The starting design was a helical minibinder of 72 residues, modelled with its first and third helices resting on a largely helical surface of its target, a ribosomal protein S18 acetylase RimI-like enzyme from Pseudomonadota. All structures and binding effects described here were computed rather than measured.

Target sequence: MSDISISAMRPSETVRFGEIWIPWLRDSMGRAPEQEDLRIMASPLTYYREQGGEVFVARLKNEVVGVVAVKSIGGGNYEFAKLVVHEVARGLGIGRLLVQRCLIFVSECAGKALYLQSFYALDTAIQLYKRMGFVQVDAPDGMHVLARTEIVMKAQRNTSSAMNFSKYSSE

Starting binder sequence: NKESEKEKRIMEMYSEFFDEQYEKAKKKKGKDPKNRELLKLLEKYEKQKEKGMTVEELLKFAAPFFDILEQQ

Predicted structure:
């Protein structure tokens, strides 16, 4: 359906953020929530905005069905994490739209690049990132590399100072 | 009733965490002004939980708790 919207999370959507992210962490990643996860879930907007970032959500008919967070890691570099699309909304390209919104955010902030860190068991996500133009790189200064990380990827901000909206809007 | 189950999971995770924090704070007692503040919040949380607490109310309580917990 064409009723998908992507925009900044509202404070009223904090519970819904947790409802999407925490079960994915437990059921798909096989790990229990830690203290930092509980802190993030309690106030995700404050957590990310204090780090020069933002939380974006995808809404389908006004219901939040996807989330992503982005933060500054210094030197004009940004990192996104917490990319989850609810299973009822998979196959609609929402993951791509959320990552694209993070790229737009980096451009809006006059940033240089957007990074992610992942591991090879998440092959479907890694293939999406490759199709979007992310390439494997060494972790940049300022990124806190997690113990389970096997791959770091980077996309450069478009040199025209804005995202190429023709790819995004022409589809 | 998937939404009720998700909310129950969130409540349970926070309850387990706050119970652990309460035990830690009681062991430290009044040696640390930060710990005294955490104890006050945890006592307030316990009273509110007895009256009934939504997940939204829980998260609003949790945010300032973490702000204090992570101060230097």
């Amino acid at each position: 359906m064409s009723d998908i919207s992507i925009s900044a999370m509202r404070p009223s959507e904090t519970v819904r953020f947790g409802e999407i992210w925490i079960p994915w962490l437990r059921d798909s990643m096989g790990r229990a929530p830690e203290q930092e996860d509980l802190r993030i879930m309690a106030s995700p907007l404050t957590y990310y905005r204090e780090q020069g970032g933002e939380v974006f959500v995808a809404r389908l008919k006004n219901e939040v069905v996807g989330v992503v967070a982005v933060k500054s890691i210094g030197g004009g570099n940004y990192e996104f994490a917490k990319l989850v699309v609810h299973e009822v909304a998979r196959g609609l390209g929402i993951g791509r739209l959320l990552v694209q919104r993070c790229l737009i955010f980096v451009s809006e902030c006059a940033g240089k690049a957007l990074y992610l860190q992942s591991f090879y068991a998440l092959d479907t996500a890694i293939q999406l990132y490759k199709r979007m133009g992310f390439v494997q790189v060494d972790a940049p200064d300022g990124m806190h590399v997690l113990a389970r990380t096997e791959i770091v990827m980077k996309a450069q901000r478009n040199t025209s100072s804005a995202m190429n909206f023709s790819k995004y809007s022409s589809e | 009733n998937k939404e009720s189950e998700k909310e129950k999971r969130i409540m349970e995770m926070y309850s387990e965490f706050f119970d652990e924090q309460y035990e830690k704070a009681k062991k430290k007692k009044g040696k640390d002004p930060k710990n005294r503040e955490l104890l006050k919040l945890l006592e307030k949380y316990e009273k509110q939980k007895e009256k009934g607490m939504t997940v939204e109310e829980l998260l609003k309580f949790a945010a300032p708790f973490f702000d204090i917990l992570e101060q230097q």

Along the binder's first helix, Ile10, Met13, Tyr14 and Phe17 covered a patch that included the target's Gly18, Ile22, Pro33, Leu38 and Met41. Nearer the amino terminus, the binder's Glu3, Lys6 and Glu7 faced the target's Arg16 and Glu19. From the third helix, Val55 and Leu59 met the target's Val15, while Phe66, Asp67, Leu69 and Glu70 gathered around the target's Gln35 and Arg39.

## E70K

The E70K mutant ranked lower than the starting design and was set aside. The binder's Glu70 had rested against the target's Arg39, whereas the mutant could not be placed with confidence. Repulsion between lysine and arginine, both positively charged, is a plausible cause.

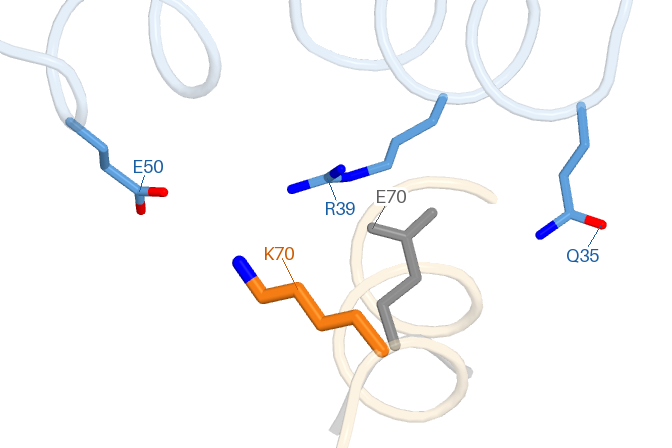
E70K near the target's Gln35, Arg39 and Glu50, with the old side chain in gray, the new one in orange and target residues in blue. Each close-up shows one of several predicted models, with close polar atoms joined by dashes; the discussion ignores those that don't recur across predictions.

## E7R

With E7R the modelled interaction got stronger, and this mutant became the best design so far. The binder's Glu7 had sat close to another negative charge, the target's Glu19. Arginine formed a salt bridge with that residue, probably turning repulsion into attraction. Elsewhere, the binder's Glu56 came into contact with the target's Val15.

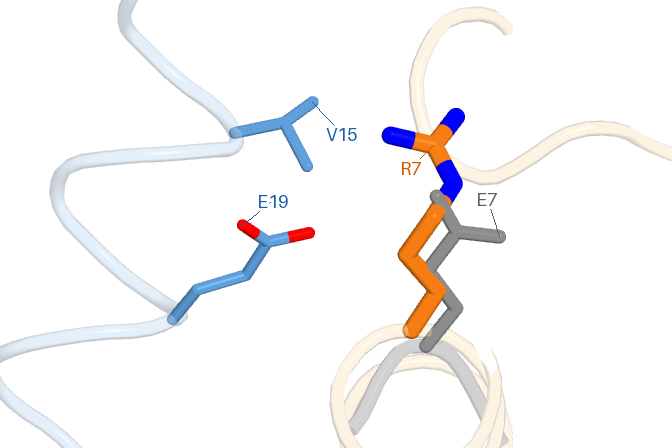
E7R beside the target's Val15 and Glu19.

## Y14I

Y14I brought a large predicted loss and was not kept. The binder's Tyr14 had lain against the target's Leu38 and Met41 and hydrogen-bonded to the backbone of Leu38 and Ala42. Isoleucine has neither the ring's reach nor its hydroxyl, which may explain why no reliable binding mode emerged.

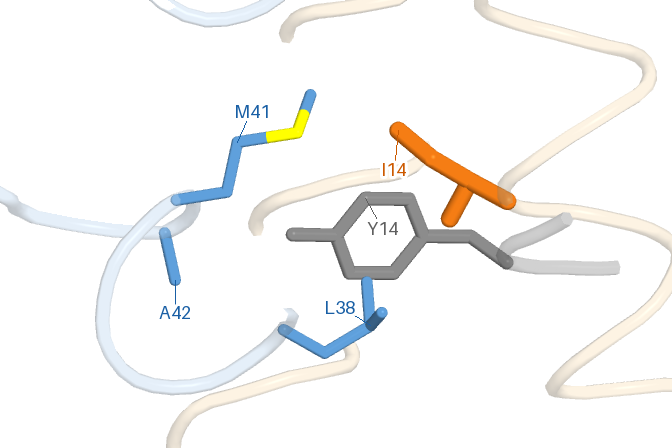
Y14I with the target's Leu38, Met41 and Ala42.

## M13Y

M13Y was predicted to stabilize the complex greatly, and it joined E7R in the best design so far. Tyrosine kept methionine's contacts with the target's Ile22 and Pro33 and also reached Ala32, suggesting that a broad, rigid ring covered this nonpolar meeting of helix and loop more fully. The binder also gained a salt bridge from Lys2 to the target's Glu87, while its Ile10 lost contact with the target's Met41.

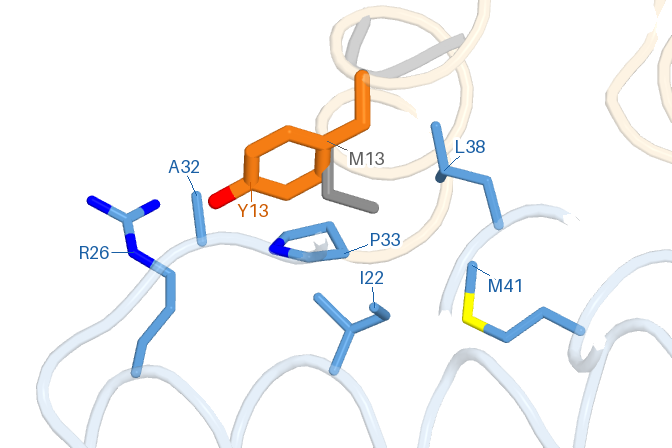
M13Y among target residues including Ile22, Ala32 and Pro33.

## K6V

The K6V mutant ranked far lower than the best design so far, which stayed unchanged. Valine kept lysine's contacts with the target's Glu19 and Pro23, added Ile22 and removed a positive charge near Arg16. It also gave up a hydrogen bond to the target's His86, a cost that may have outweighed those benefits in this sequence.

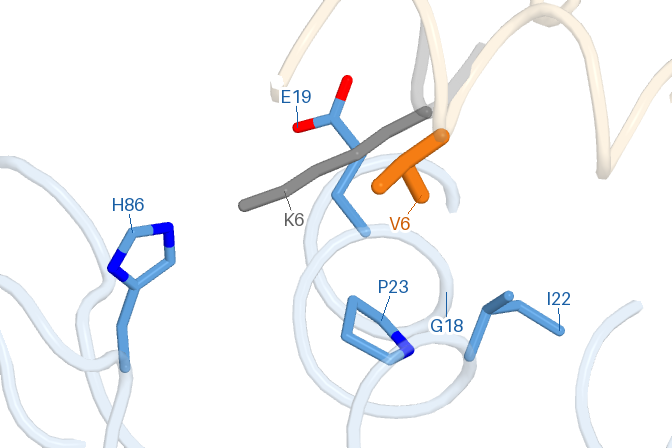
K6V near the target's Glu19, Ile22, Pro23 and His86.

## F17L

F17L was expected to reduce affinity sharply and was discarded. The binder's Phe17 had leaned on the target's Gln35 and Leu38, and with leucine the binder's placement became uncertain. Both side chains are hydrophobic, so the size or flat face of the ring probably mattered.

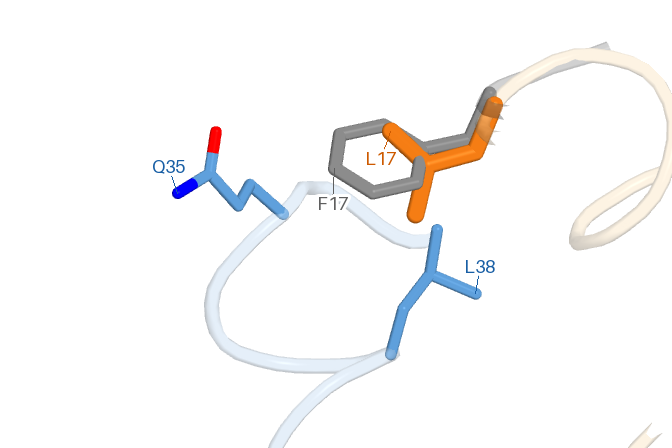
F17L laid onto the earlier design's pose, beside the target's Gln35 and Leu38.

## A62H

A large predicted loss followed A62H, so alanine stayed. In the binder's third helix, Ala62 had only grazed the target's Ala42, and the mutant yielded no dependable pose. The light contact may have marked a gap too narrow for a bulky, polar ring.

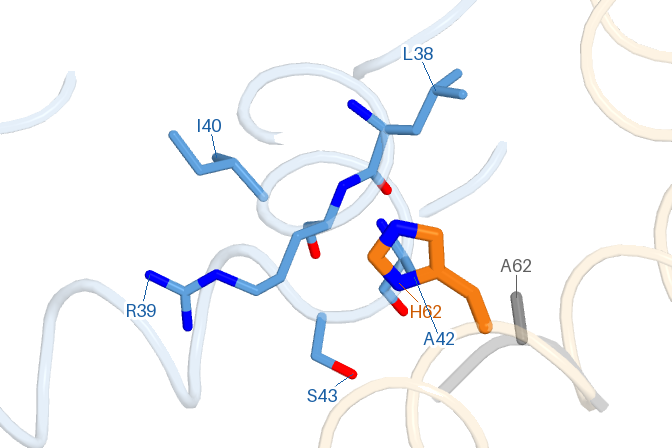
A62H superimposed on the earlier design's pose, near the target's Leu38, Arg39, Ala42 and Ser43.

## F66Y

The modelled interaction got much weaker with F66Y, which was not retained. Like phenylalanine, tyrosine lay against the target's Leu38 and Arg39, and it also touched Ala42. These contacts do not explain the result, though burying a hydroxyl without a hydrogen-bond partner could be costly.

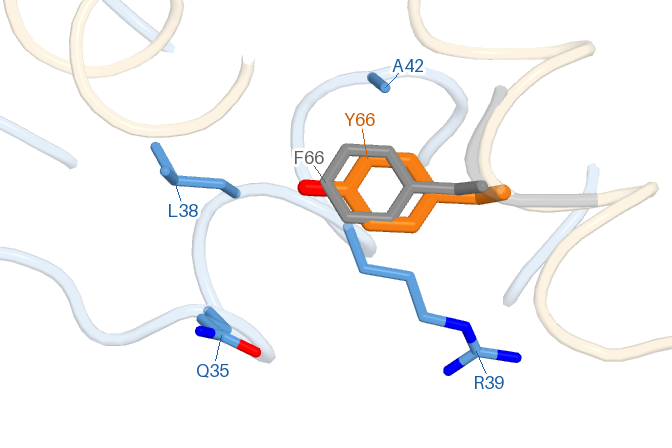
F66Y with the target's Gln35, Leu38, Arg39 and Ala42.

## L69E

L69E ranked lower, leaving leucine in place. Near the end of the binder's third helix, either side chain merely brushed the target's Gln35. Small shifts elsewhere, including a contact between that glutamine and the binder's Phe66, offered no clear explanation.

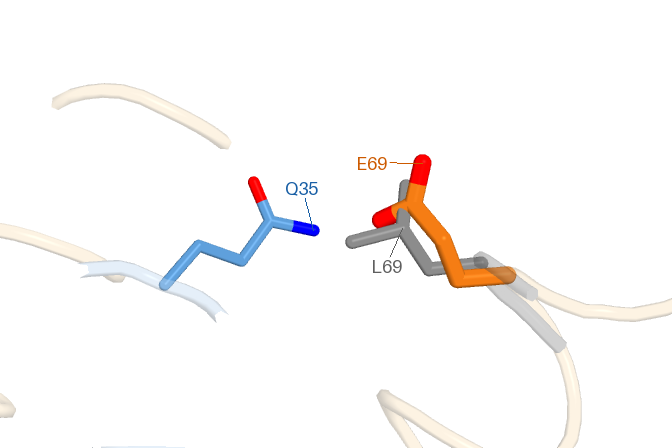
L69E next to the target's Gln35.

## I10Q + E56Y

Together, I10Q + E56Y were predicted to destabilize the complex severely, and neither was kept. The binder's Ile10 had covered the target's Gly18 and Glu19, and its Glu56 had touched the target's Val15. The mutant had no well-defined placement. Polar glutamine may fit poorly over glycine, but tyrosine's bulk could equally have been responsible.

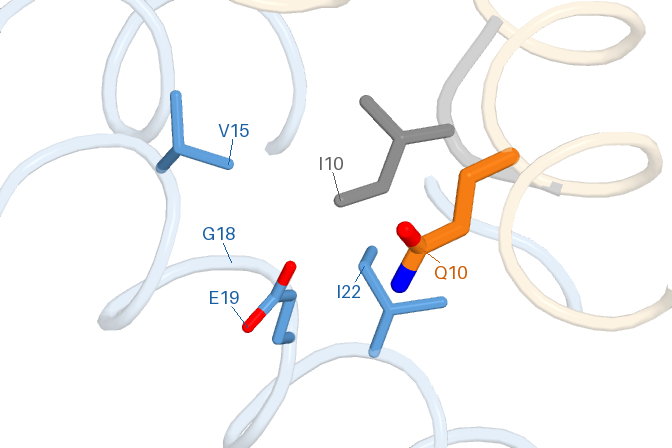
I10Q laid onto the earlier design's pose, with the target's Val15, Gly18, Glu19 and Ile22.

## Y13L + Y14I

Y13L + Y14I ranked far lower and was dropped. The binder's Tyr13 had covered the target's Ile22, Ala32 and Pro33, while its Tyr14 had supplied packing and backbone hydrogen bonds around the target's Leu38. No convincing complex emerged without these rings. Since Y14I alone had caused a large predicted loss, the effect of Y13L remained unknown.

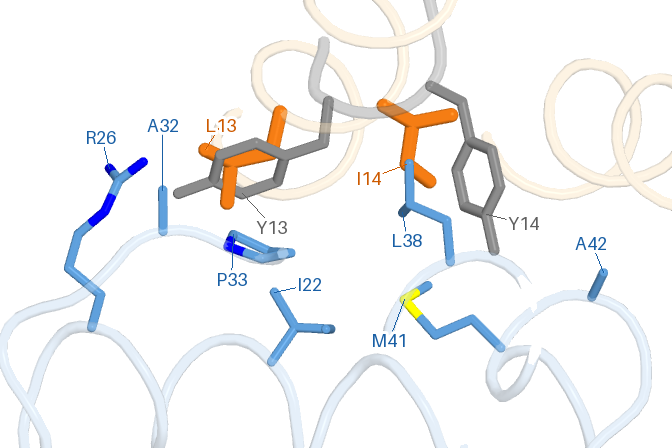
Y13L + Y14I among the target's Ile22, Ala32, Pro33, Leu38, Met41 and Ala42.

## Y14V

Y14V made the modelled interaction far weaker, and tyrosine was retained. Valine still touched the target's Leu38 but lost Met41 and the backbone hydrogen bonds. The binder's Tyr13 and Leu59 also parted from the target's Ala32 and Val15, respectively, suggesting that the shorter side chain unsettled the surrounding interface.

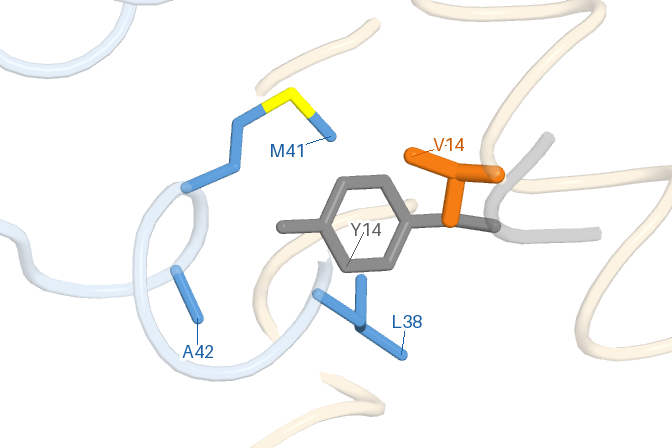
Y14V beside the target's Leu38, Met41 and Ala42.

## Y14V + D67A

The pair Y14V + D67A was expected to reduce affinity greatly and was not carried forward. This time valine touched both Leu38 and Met41 of the target, which points to the missing hydrogen bonds or ring as the likelier problem. At binder position 67, aspartate by now had no steady partner on the target, and neither did alanine.

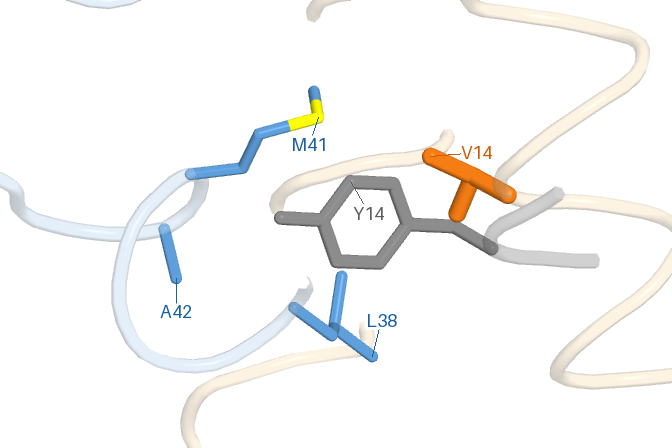
The Y14V swap with the target's Leu38, Met41 and Ala42.

## K6V + R9E

K6V + R9E gave a predicted gain, and both swaps entered the best design so far. The binder's Arg9 had stood near the target's like-charged Arg26, with which glutamate now formed a salt bridge. The binder's Val6 again met the target's Glu19, Ile22 and Pro23, and its Ile10 regained the target's Met41. Because K6V alone had ranked far lower from the same parent, R9E made the difference, probably through charge pairing. Whether valine helped once glutamate was present was not tested.

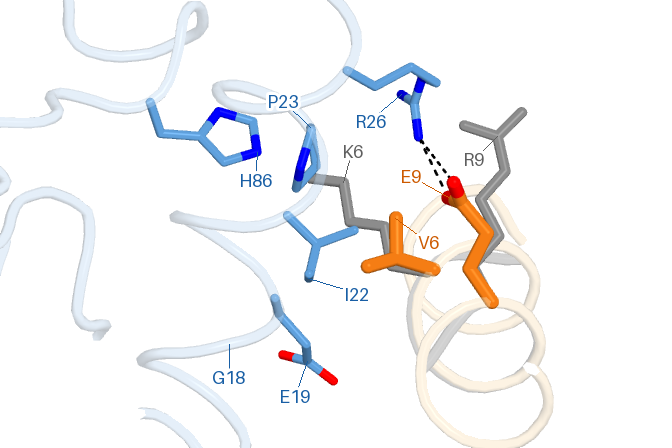
K6V + R9E near the target's Glu19, Ile22, Pro23, Arg26 and His86.

## Y14G

Y14G was predicted to destabilize the complex substantially and was rejected. Lacking a side chain, glycine scarcely reached the target's Leu38 and preserved none of tyrosine's hydrogen bonds to the target. The binder's Ile10 and Tyr13 both changed contacts, perhaps as the interface adjusted around the vacancy.

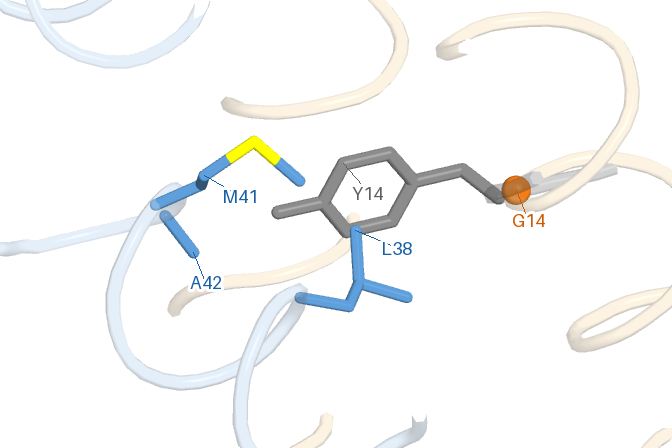
Y14G facing the target's Leu38, Met41 and Ala42.

## V55L

The ranking was essentially unchanged by V55L, so valine stayed. Both side chains met the target's Val15 from the binder's third helix. This site apparently accepted a slightly larger hydrophobic residue without benefiting from it.

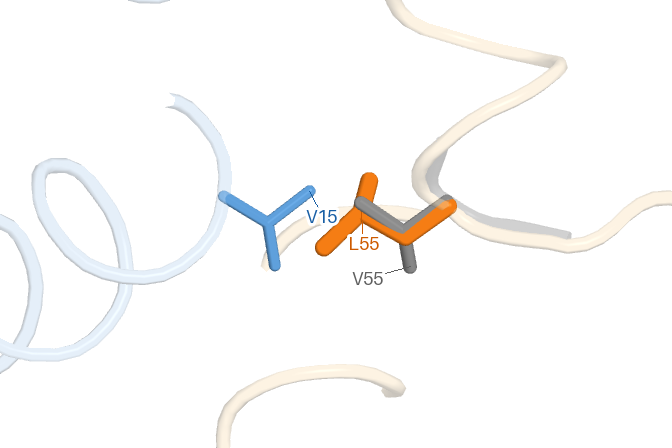
V55L alongside the target's Val15.

## Y14V + E23L

Y14V + E23L produced a predicted loss, and neither swap was adopted. Valine only skimmed the target's Leu38 and Met41, again without tyrosine's hydrogen bonds, while binder position 23 made no lasting target contact before or after. The loss was milder than for earlier Y14V mutants, but the parent also differed, so E23L could not be credited.

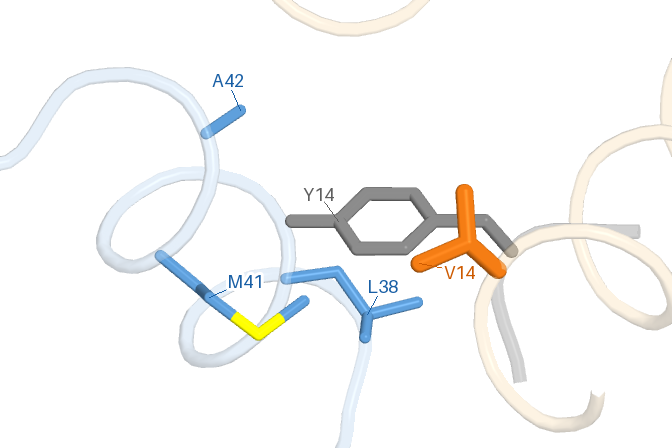
Y14V near the target's Leu38, Met41 and Ala42.

## E3R

E3R left the modelled interaction about as strong as before and was not kept. The binder's Glu3 had formed a salt bridge with the target's Arg16 while lying near its Glu63. Arginine instead paired with the target's Glu19 and Glu63 but approached Arg16. On this surface of mixed charge, the exchanged attractions and repulsions probably balanced.

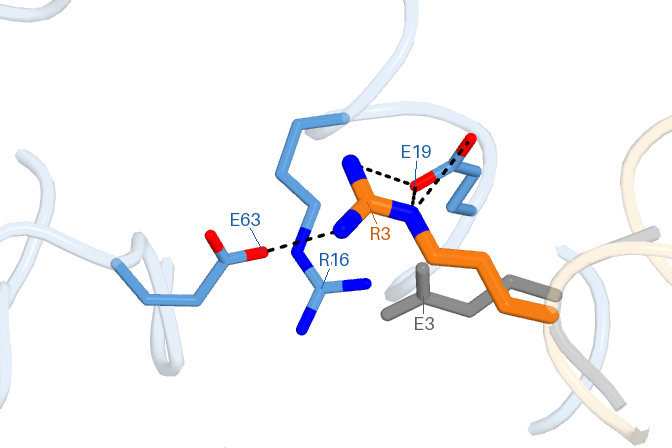
E3R among the target's Arg16, Glu19 and Glu63.

## The final design and the target's preferences

The best design overall carried K6V + E7R + R9E + M13Y. It ranked far higher than the start, and its interface was predicted with confidence.

Final binder sequence: NKESEVRKEIMEYYSEFFDEQYEKAKKKKGKDPKNRELLKLLEKYEKQKEKGMTVEELLKFAAPFFDILEQQ

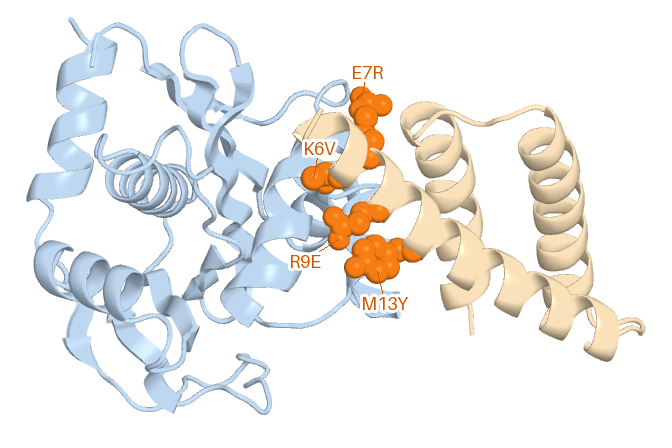
The whole final complex, with the target in pale blue, the binder in pale orange and side chains that differ from the start as orange spheres.

The predictions favored a binder with an aromatic centre. Its Tyr14 combined packing on the target's Leu38 and Met41 with hydrogen bonds to the target backbone, and every mutant lacking it ranked lower. Beside it, tyrosine was preferred at position 13, over the target's Ala32 and Pro33, and phenylalanine at positions 17 and 66, around the target's Leu38. The binder's Ile10, Val55 and Leu59 extended this nonpolar surface, with leucine also tolerated at position 55.

Around that centre, the predictions favored complementary charges: arginine at binder position 7 for the target's Glu19, and glutamate at position 9, tested only alongside Val6, for the target's Arg26. Position 3 accepted either charge. They disfavored aliphatic replacements at binder positions 14 and 17, a hydroxyl on the ring at 66, histidine in place of the small Ala62, glutamate at 69, lysine at 70, and K6V unaccompanied by R9E.